# A minibinder against a halobacterial integrase

A tryptophan on a surface helix is the landmark of this site on a site-specific integrase from Halobacteria. Around it lie a histidine, several basic side chains and a short loop near the N-terminus.

Target sequence: MVSENVADRLGIFKTLDEVPQEYRLRRHQRLLEGRDAYTAWEAENIDAEWARKESGRVERRWKTHMDARGRHHALATPADVEAFLADLAGEVQIERVYKPYWLYLKRFYHWMAWHTDYPHRYNPVLMACVEHPTSKTVWNYVMTDVKTAFE

The starting design, a 93-residue minibinder: DVEAAKRELARLADQFEQAKEDGDKARAKEVFKQIAAIVERQVQRLRAIVKSGNPTEEQLEQYSFFVWAREELFDFKMGGIKSLYEFKYLRRR

Modelled complex:
Amino acid sequence: MVSENVADRLGIFKTLDEVPQEYRLRRHQRLLEGRDAYTAWEAENIDAEWARKESGRVERRWKTHMDARGRHHALATPADVEAFLADLAGEVQIERVYKPYWLYLKRFYHWMAWHTDYPHRYNPVLMACVEHPTSKTVWNYVMTDVKTAFE
Amino acid sequence: DVEAAKRELARLADQFEQAKEDGDKARAKEVFKQIAAIVERQVQRLRAIVKSGNPTEEQLEQYSFFVWAREELFDFKMGGIKSLYEFKYLRRR
Repeated sequence: MVSENVADRLGIFKTLDEVPQEYRLRRHQRLLEGRDAYTAWEAENIDAEWARKESGRVERRWKTHMDARGRHHALATPADVEAFLADLAGEVQIERVYKPYWLYLKRFYHWMAWHTDYPHRYNPVLMACVEHPTSKTVWNYVMTDVKTAFE
Repeated sequence: DVEAAKRELARLADQFEQAKEDGDKARAKEVFKQIAAIVERQVQRLRAIVKSGNPTEEQLEQYSFFVWAREELFDFKMGGIKSLYEFKYLRRR
């Protein structure tokens, strides 16, 4: 029952422009700036040593990227995600852009979407796949991986 | 109705994890199908409400929740998570 259309994996808002201001991550900026949301997600959700190593690599690169853009690592827009993936695509093969970078970031924001302290109703990583070229390329690779998935 | 679905999903998630621990792949597969069927039914019902009318804030939250749950099932099937313990967040508030 997995849709190949990324828009079907998003709730009612398919792009950031559709999201009313009260449902945007930036509304929670003051609260989030005092927290390490990524590490909280890791602590709750990642147990295996190898996964922690990969998650740590994603964390360091993502936080560096967002710091350079002047934005807290938990306040990404879809454009922030696209820029991150585009930089990676210039350095590594597409499968490395997908795993671990896209995948761990997508899971972090999936967890964020349902955190009671920061109510919002979108995943900026999935939203980037709707409108942005590098994110769309990664999504196409994800769908290729789905075709070869365990059945 | 939505709360009952959430309770049933939590119960089925426990059964799924038990079947996996027991090595009973057939039961685990059957339970997973039941979970997926409930989640998809709720997504389609709520999508119709959202598209056809002026949904309440509660209905928007419910739709987003079941889309989240379906995404969780996708991540599990793709090997991105090892268990459905994330469904414990169904009762977080």

All structures and binding effects here were calculated, and only experiments could confirm them.

## The N-terminal segment and the basic patch

The first mutant, R70V, left predicted affinity essentially unchanged. Arg70, on the binder's helix 3, had hydrogen-bonded to the backbone of target Asp8, whereas valine only grazed target Arg9. New contacts elsewhere, including a salt bridge from binder Arg93 to target Glu44, may have compensated. The substitution was not kept.

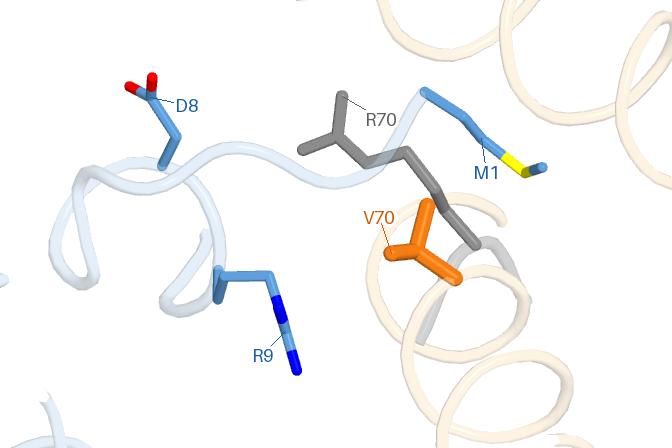
R70V, with the old side chain in gray, the new one in orange and target Met1, Asp8 and Arg9 in blue. In every panel, a dashed line is a polar contact in that particular model; some don't hold up in repeat predictions, and the text doesn't count them.

E71Q made a far poorer predicted binder than the starting design. Glu71, also on helix 3, had formed salt bridges with target Arg9 and Lys106 while resting against His110. Glutamine has nearly the same shape but no charge, and the complex could no longer be modelled reliably, which suggested that the charge mattered.

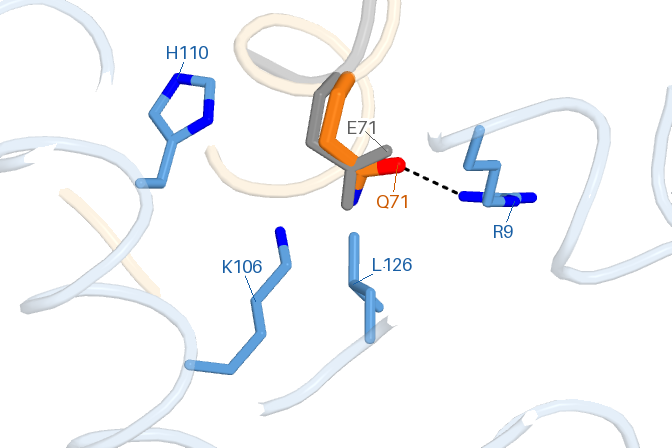
E71Q beside target Arg9, Lys106, His110 and Leu126.

The helix 3 pair E57D and F74D ranked lower. Binder Glu57 had hydrogen-bonded to target Tyr23 and paired with Arg121, while binder Phe74 had lain against target Arg9 and Val146. No dependable structure emerged, and either the shorter acid or the lost aromatic ring could have been responsible.

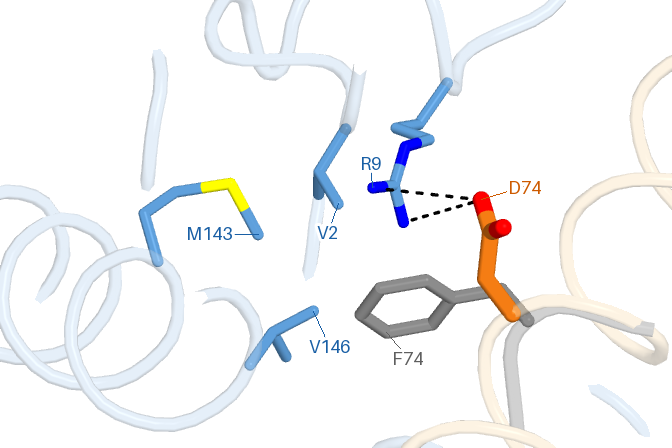
F74D with target Val2, Arg9, Met143 and Val146.

With V67K, predicted affinity decreased sharply. Binder Val67 had fitted against target Arg9, Leu10 and Gly11, and the mutant's placement was uncertain. A long cation beside an arginine was probably a poor replacement for a compact nonpolar group.

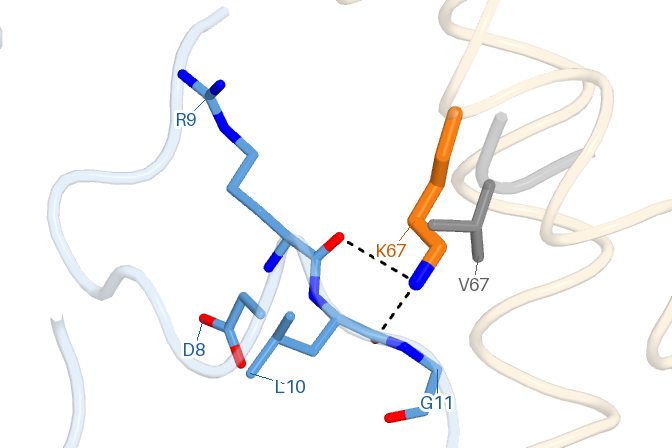
V67K near target Asp8, Arg9, Leu10 and Gly11.

## The C-terminal edge and the Ile12 loop

M78K outperformed the starting design in silico and became the best design so far. Met78, at the end of the binder's helix 3, had touched target Asp145, Val146 and Ala149, yet lysine found no stable partner. Elsewhere, binder Ser64 and Trp68 gained hydrogen bonds to the target backbone at Ile12 and His110, respectively, so the benefit may have come from how the whole helix settled.

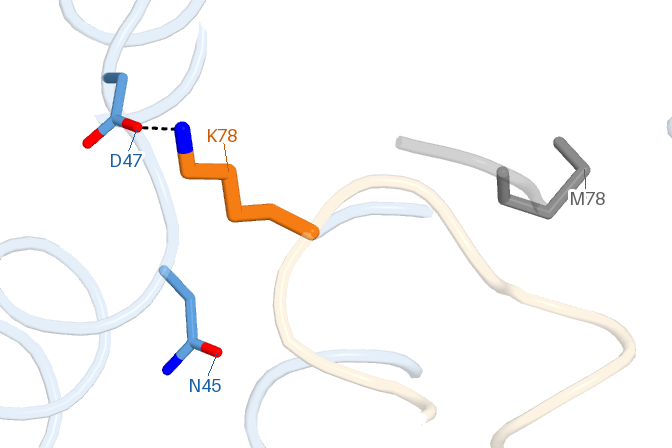
M78K, with the old binder laid onto the new pose and target Asn45 and Asp47 drawn.

Adding S64Q and K77A made that design less likely to bind, by the model. Binder Gln64 hydrogen-bonded to the backbone of target Leu10 as well as Ile12, and Ala77 met target Phe150, where Lys77 had made no lasting contact. However, binder Trp68 lost its bond to the target's His110 backbone, and binder Glu61 and Val67 lost some packing. This mutant could not separate the two substitutions.

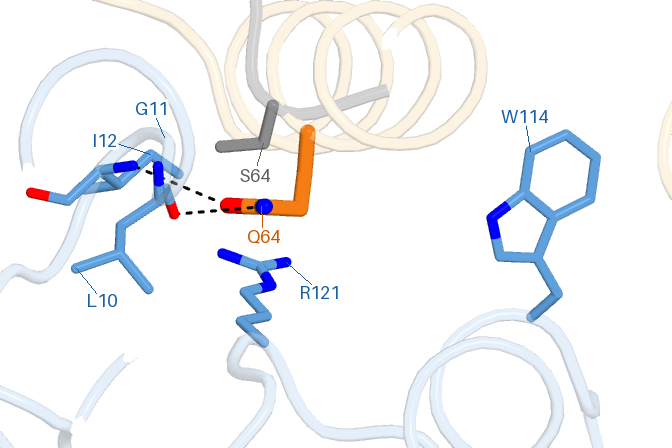
S64Q among target Leu10, Gly11, Ile12, Trp114 and Arg121.

Y63T with F65I underperformed in silico. On helix 3, Tyr63 had covered target Gly11 and Ile12, but threonine reached only Ile12; isoleucine kept Phe65's contact with target Trp114. The binder shifted, and its Arg47 lost the salt bridge to target Asp8. One or both rings may have helped to seat the helix.

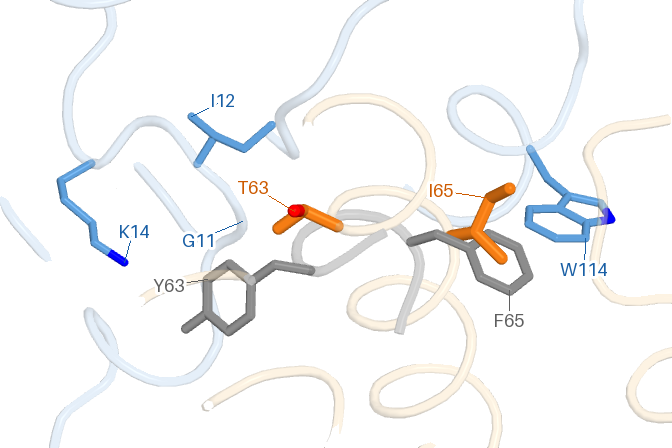
Y63T and F65I with target Gly11, Ile12, Lys14 and Trp114.

On helix 2, F32L and R47Y together lowered predicted affinity. Binder position 32 had no regular target partner before or after, while Tyr47 gave up arginine's salt bridge to target Asp8 and replaced it with nothing. That loss was a plausible cause, although an effect of Leu32 on the binder's fold could not be excluded.

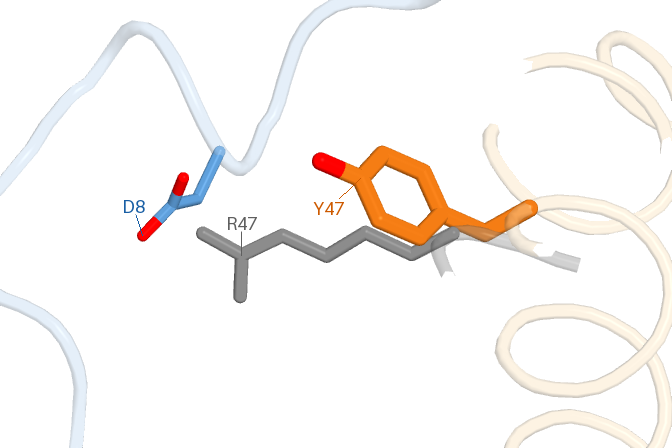
R47Y and target Asp8.

K77A alone ranked lower than the best design so far. Binder Lys77 had not engaged the target steadily, and alanine merely brushed target Ala149, so local contacts explained little. Farther away, binder Glu61 left target Trp114, and binder Ser64 lost its hydrogen bond to the Ile12 loop.

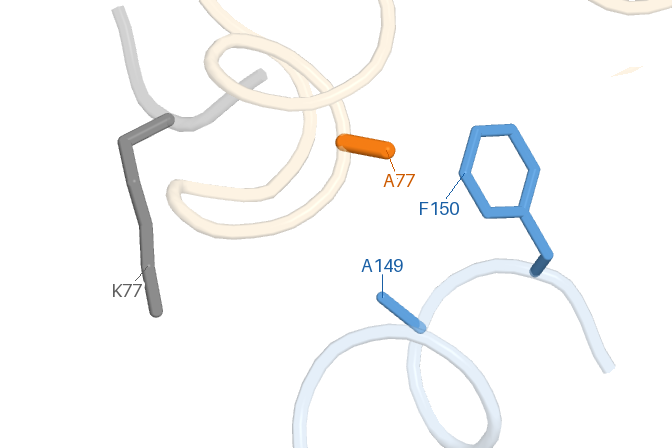
K77A near target Ala149 and Phe150, with the old binder laid onto the new pose.

K78Q combined with E86F gave a better predicted binder, and both were carried forward. Unlike lysine, binder Gln78 hydrogen-bonded to target Tyr98, while position 86, on helix 4, remained without a consistent partner. Binder Asp75 and Gly79 gained backbone hydrogen bonds to target Arg107, and binder Tyr85 settled against target Trp111. The neutral amide was an appealing explanation, but neither substitution was tested separately.

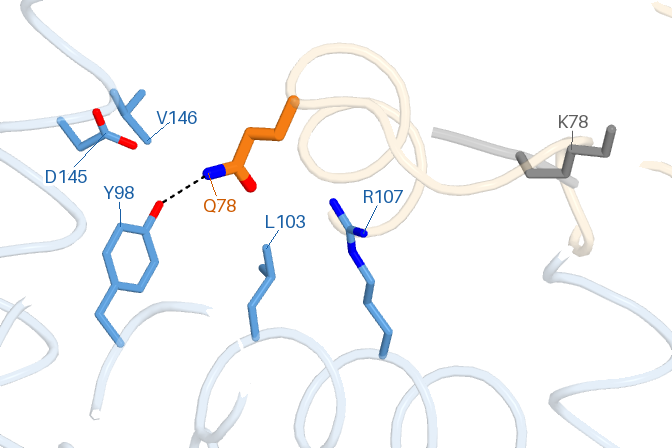
K78Q with target Tyr98, Leu103, Arg107, Asp145 and Val146, the old binder overlaid on the new pose.

On this background, S64Q alone decreased predicted affinity. Binder Ser64 had only skimmed the target, whereas glutamine bonded to the backbone of target Leu10 and Ile12. Once again, binder Glu61, Val67 and Trp68 lost contacts, with target Trp114, Leu10 and His110, respectively. The longer side chain apparently cost more along the helix than it gained here.

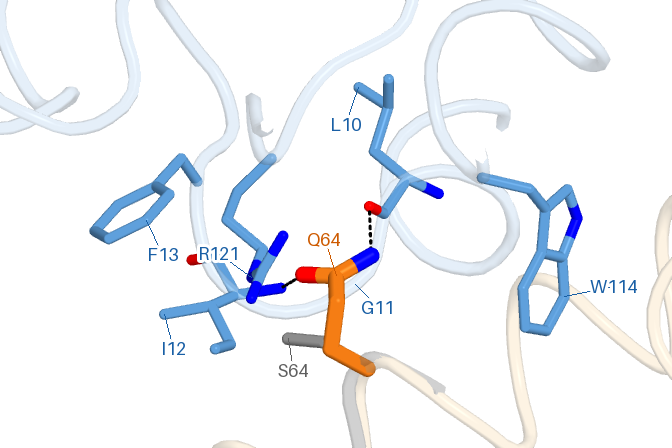
S64Q beside target Leu10 to Phe13, Trp114 and Arg121.

The mutant carrying K77F and Q78E ranked far lower. Binder Lys77 had by now rested on target Phe150, and phenylalanine reached Ala149 as well, but Glu78 lost glutamine's hydrogen bond to target Tyr98. A poorly paired charge near target Leu103 and Val146 may have been costly, as may the bulky ring.

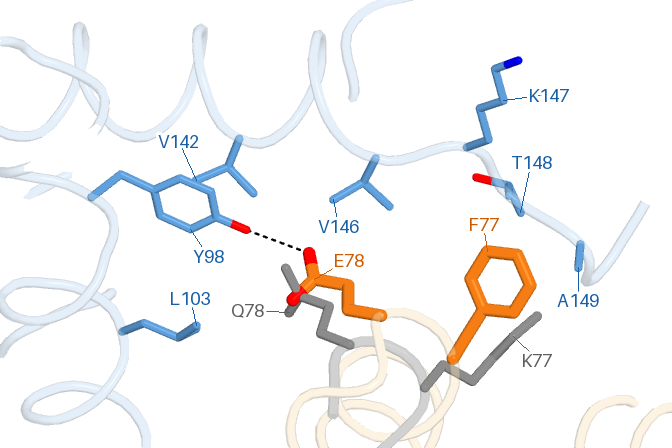
Q78E and K77F with target residues including Tyr98, Leu103, Val146 and Ala149.

## The helix from Lys106 to Trp114

L60K plus I81A was less likely to bind, by the model. Lysine at binder position 60, on helix 3, kept leucine's contact with target Ile12. In the binder's following loop, Ile81 had leaned on target Arg107, which alanine no longer held, and binder Trp68 also lost its hydrogen bonding to target His110. Either loss of hydrophobic character could have contributed.

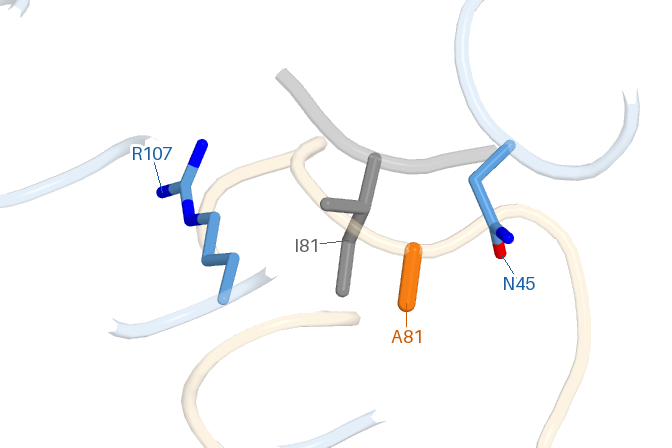
I81A with target Asn45 and Arg107.

E71A caused a large fall in predicted affinity. In the best design so far, binder Glu71 touched target Leu126 and bridged Arg9 and Lys106. Alanine offered neither charge nor reach, and no trustworthy binding arrangement was found.

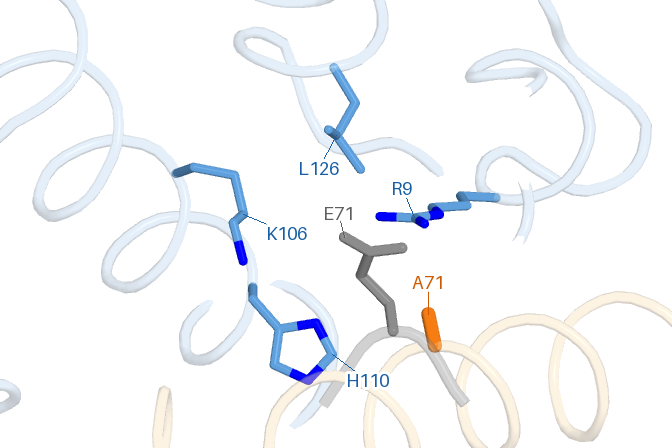
E71A among target Arg9, Lys106, His110 and Leu126.

E71L underperformed in silico by a wide margin. The salt bridges vanished and the binder moved, leaving Leu71 in only faint contact with target Asp8 and Gly11. Taken together, glutamine, alanine and leucine pointed to the carboxylate as the feature this basic patch required.

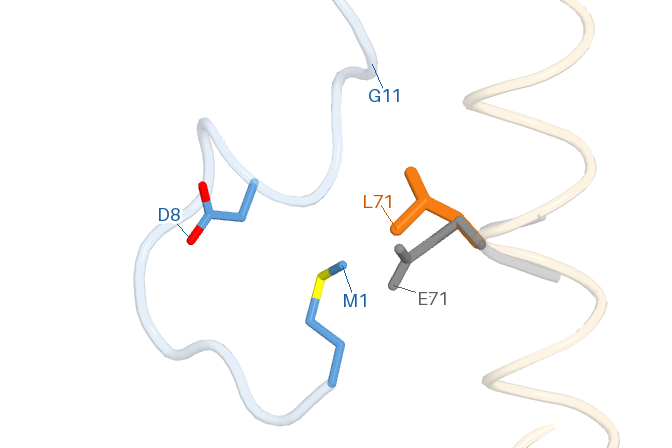
E71L near target Met1, Asp8 and Gly11, with the old binder laid onto the new pose.

S64Q paired with E72D increased predicted affinity, and both were kept. Binder Glu72 had engaged target His110; the shorter aspartate hydrogen-bonded to both His110 and Trp114. Binder Gln64 again bonded to the target's Leu10 and Ile12 backbone, and binder Ile81 gained packing against target Trp41 and Ile46. Since S64Q alone had ranked lower on the same background, E72D made the difference, perhaps by letting the helix accommodate glutamine. Whether it would have helped alone was not tested.

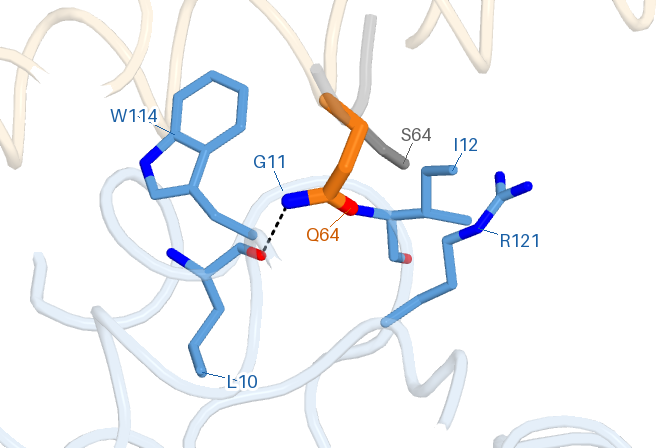
S64Q with target Leu10, Gly11, Ile12, Trp114 and Arg121.

K77A with R92E ranked level with the best design so far and was not retained. Alanine preserved binder Lys77's contact with target Ala149, and position 92, in the binder's tail, had no persistent partner with either charge. The contacts did not show why K77A was tolerated here but not earlier.

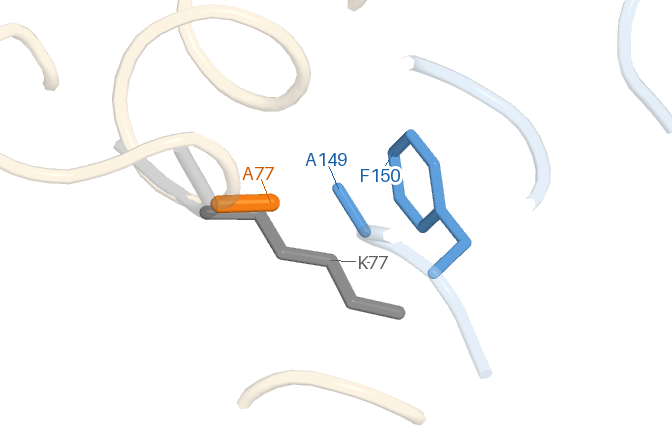
K77A beside target Ala149 and Phe150.

## The whole interface

The overall best design carried S64Q, E72D, M78Q (by way of lysine) and E86F. It was a far better predicted binder than the start, with a confidently modelled interface.

Its sequence: DVEAAKRELARLADQFEQAKEDGDKARAKEVFKQIAAIVERQVQRLRAIVKSGNPTEEQLEQYQFFVWAREDLFDFKQGGIKSLYFFKYLRRR

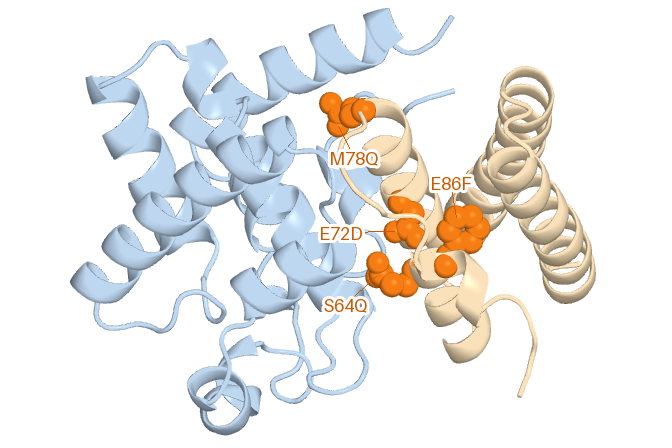
The final complex, with the target in pale blue, the binder in pale orange and side chains that differ from the start as orange spheres.

The predictions favored a binder whose helix 3 presented acids to the target's basic patch: above all Glu71 for target Arg9 and Lys106, with Asp75 nearby pairing with target Lys106 and Arg107. They also favored a compact nonpolar residue at binder position 67, and a short acid at 72, facing target His110 and Trp114, in combination with Gln64. A neutral amide at 78, introduced along with Phe86, reached target Tyr98.

In the best model, the binder's aromatic Phe65, Trp68, Tyr85, Phe86 and Tyr89 surrounded target Trp114. Binder Arg47, Leu60, Tyr63, Phe65, Phe74 and Ile81 looked worth preserving, though each was changed only in a double mutant. The predictions argued against removing the charge at 71, placing lysine at 67, combining Phe77 with Glu78, or introducing Gln64 without Asp72.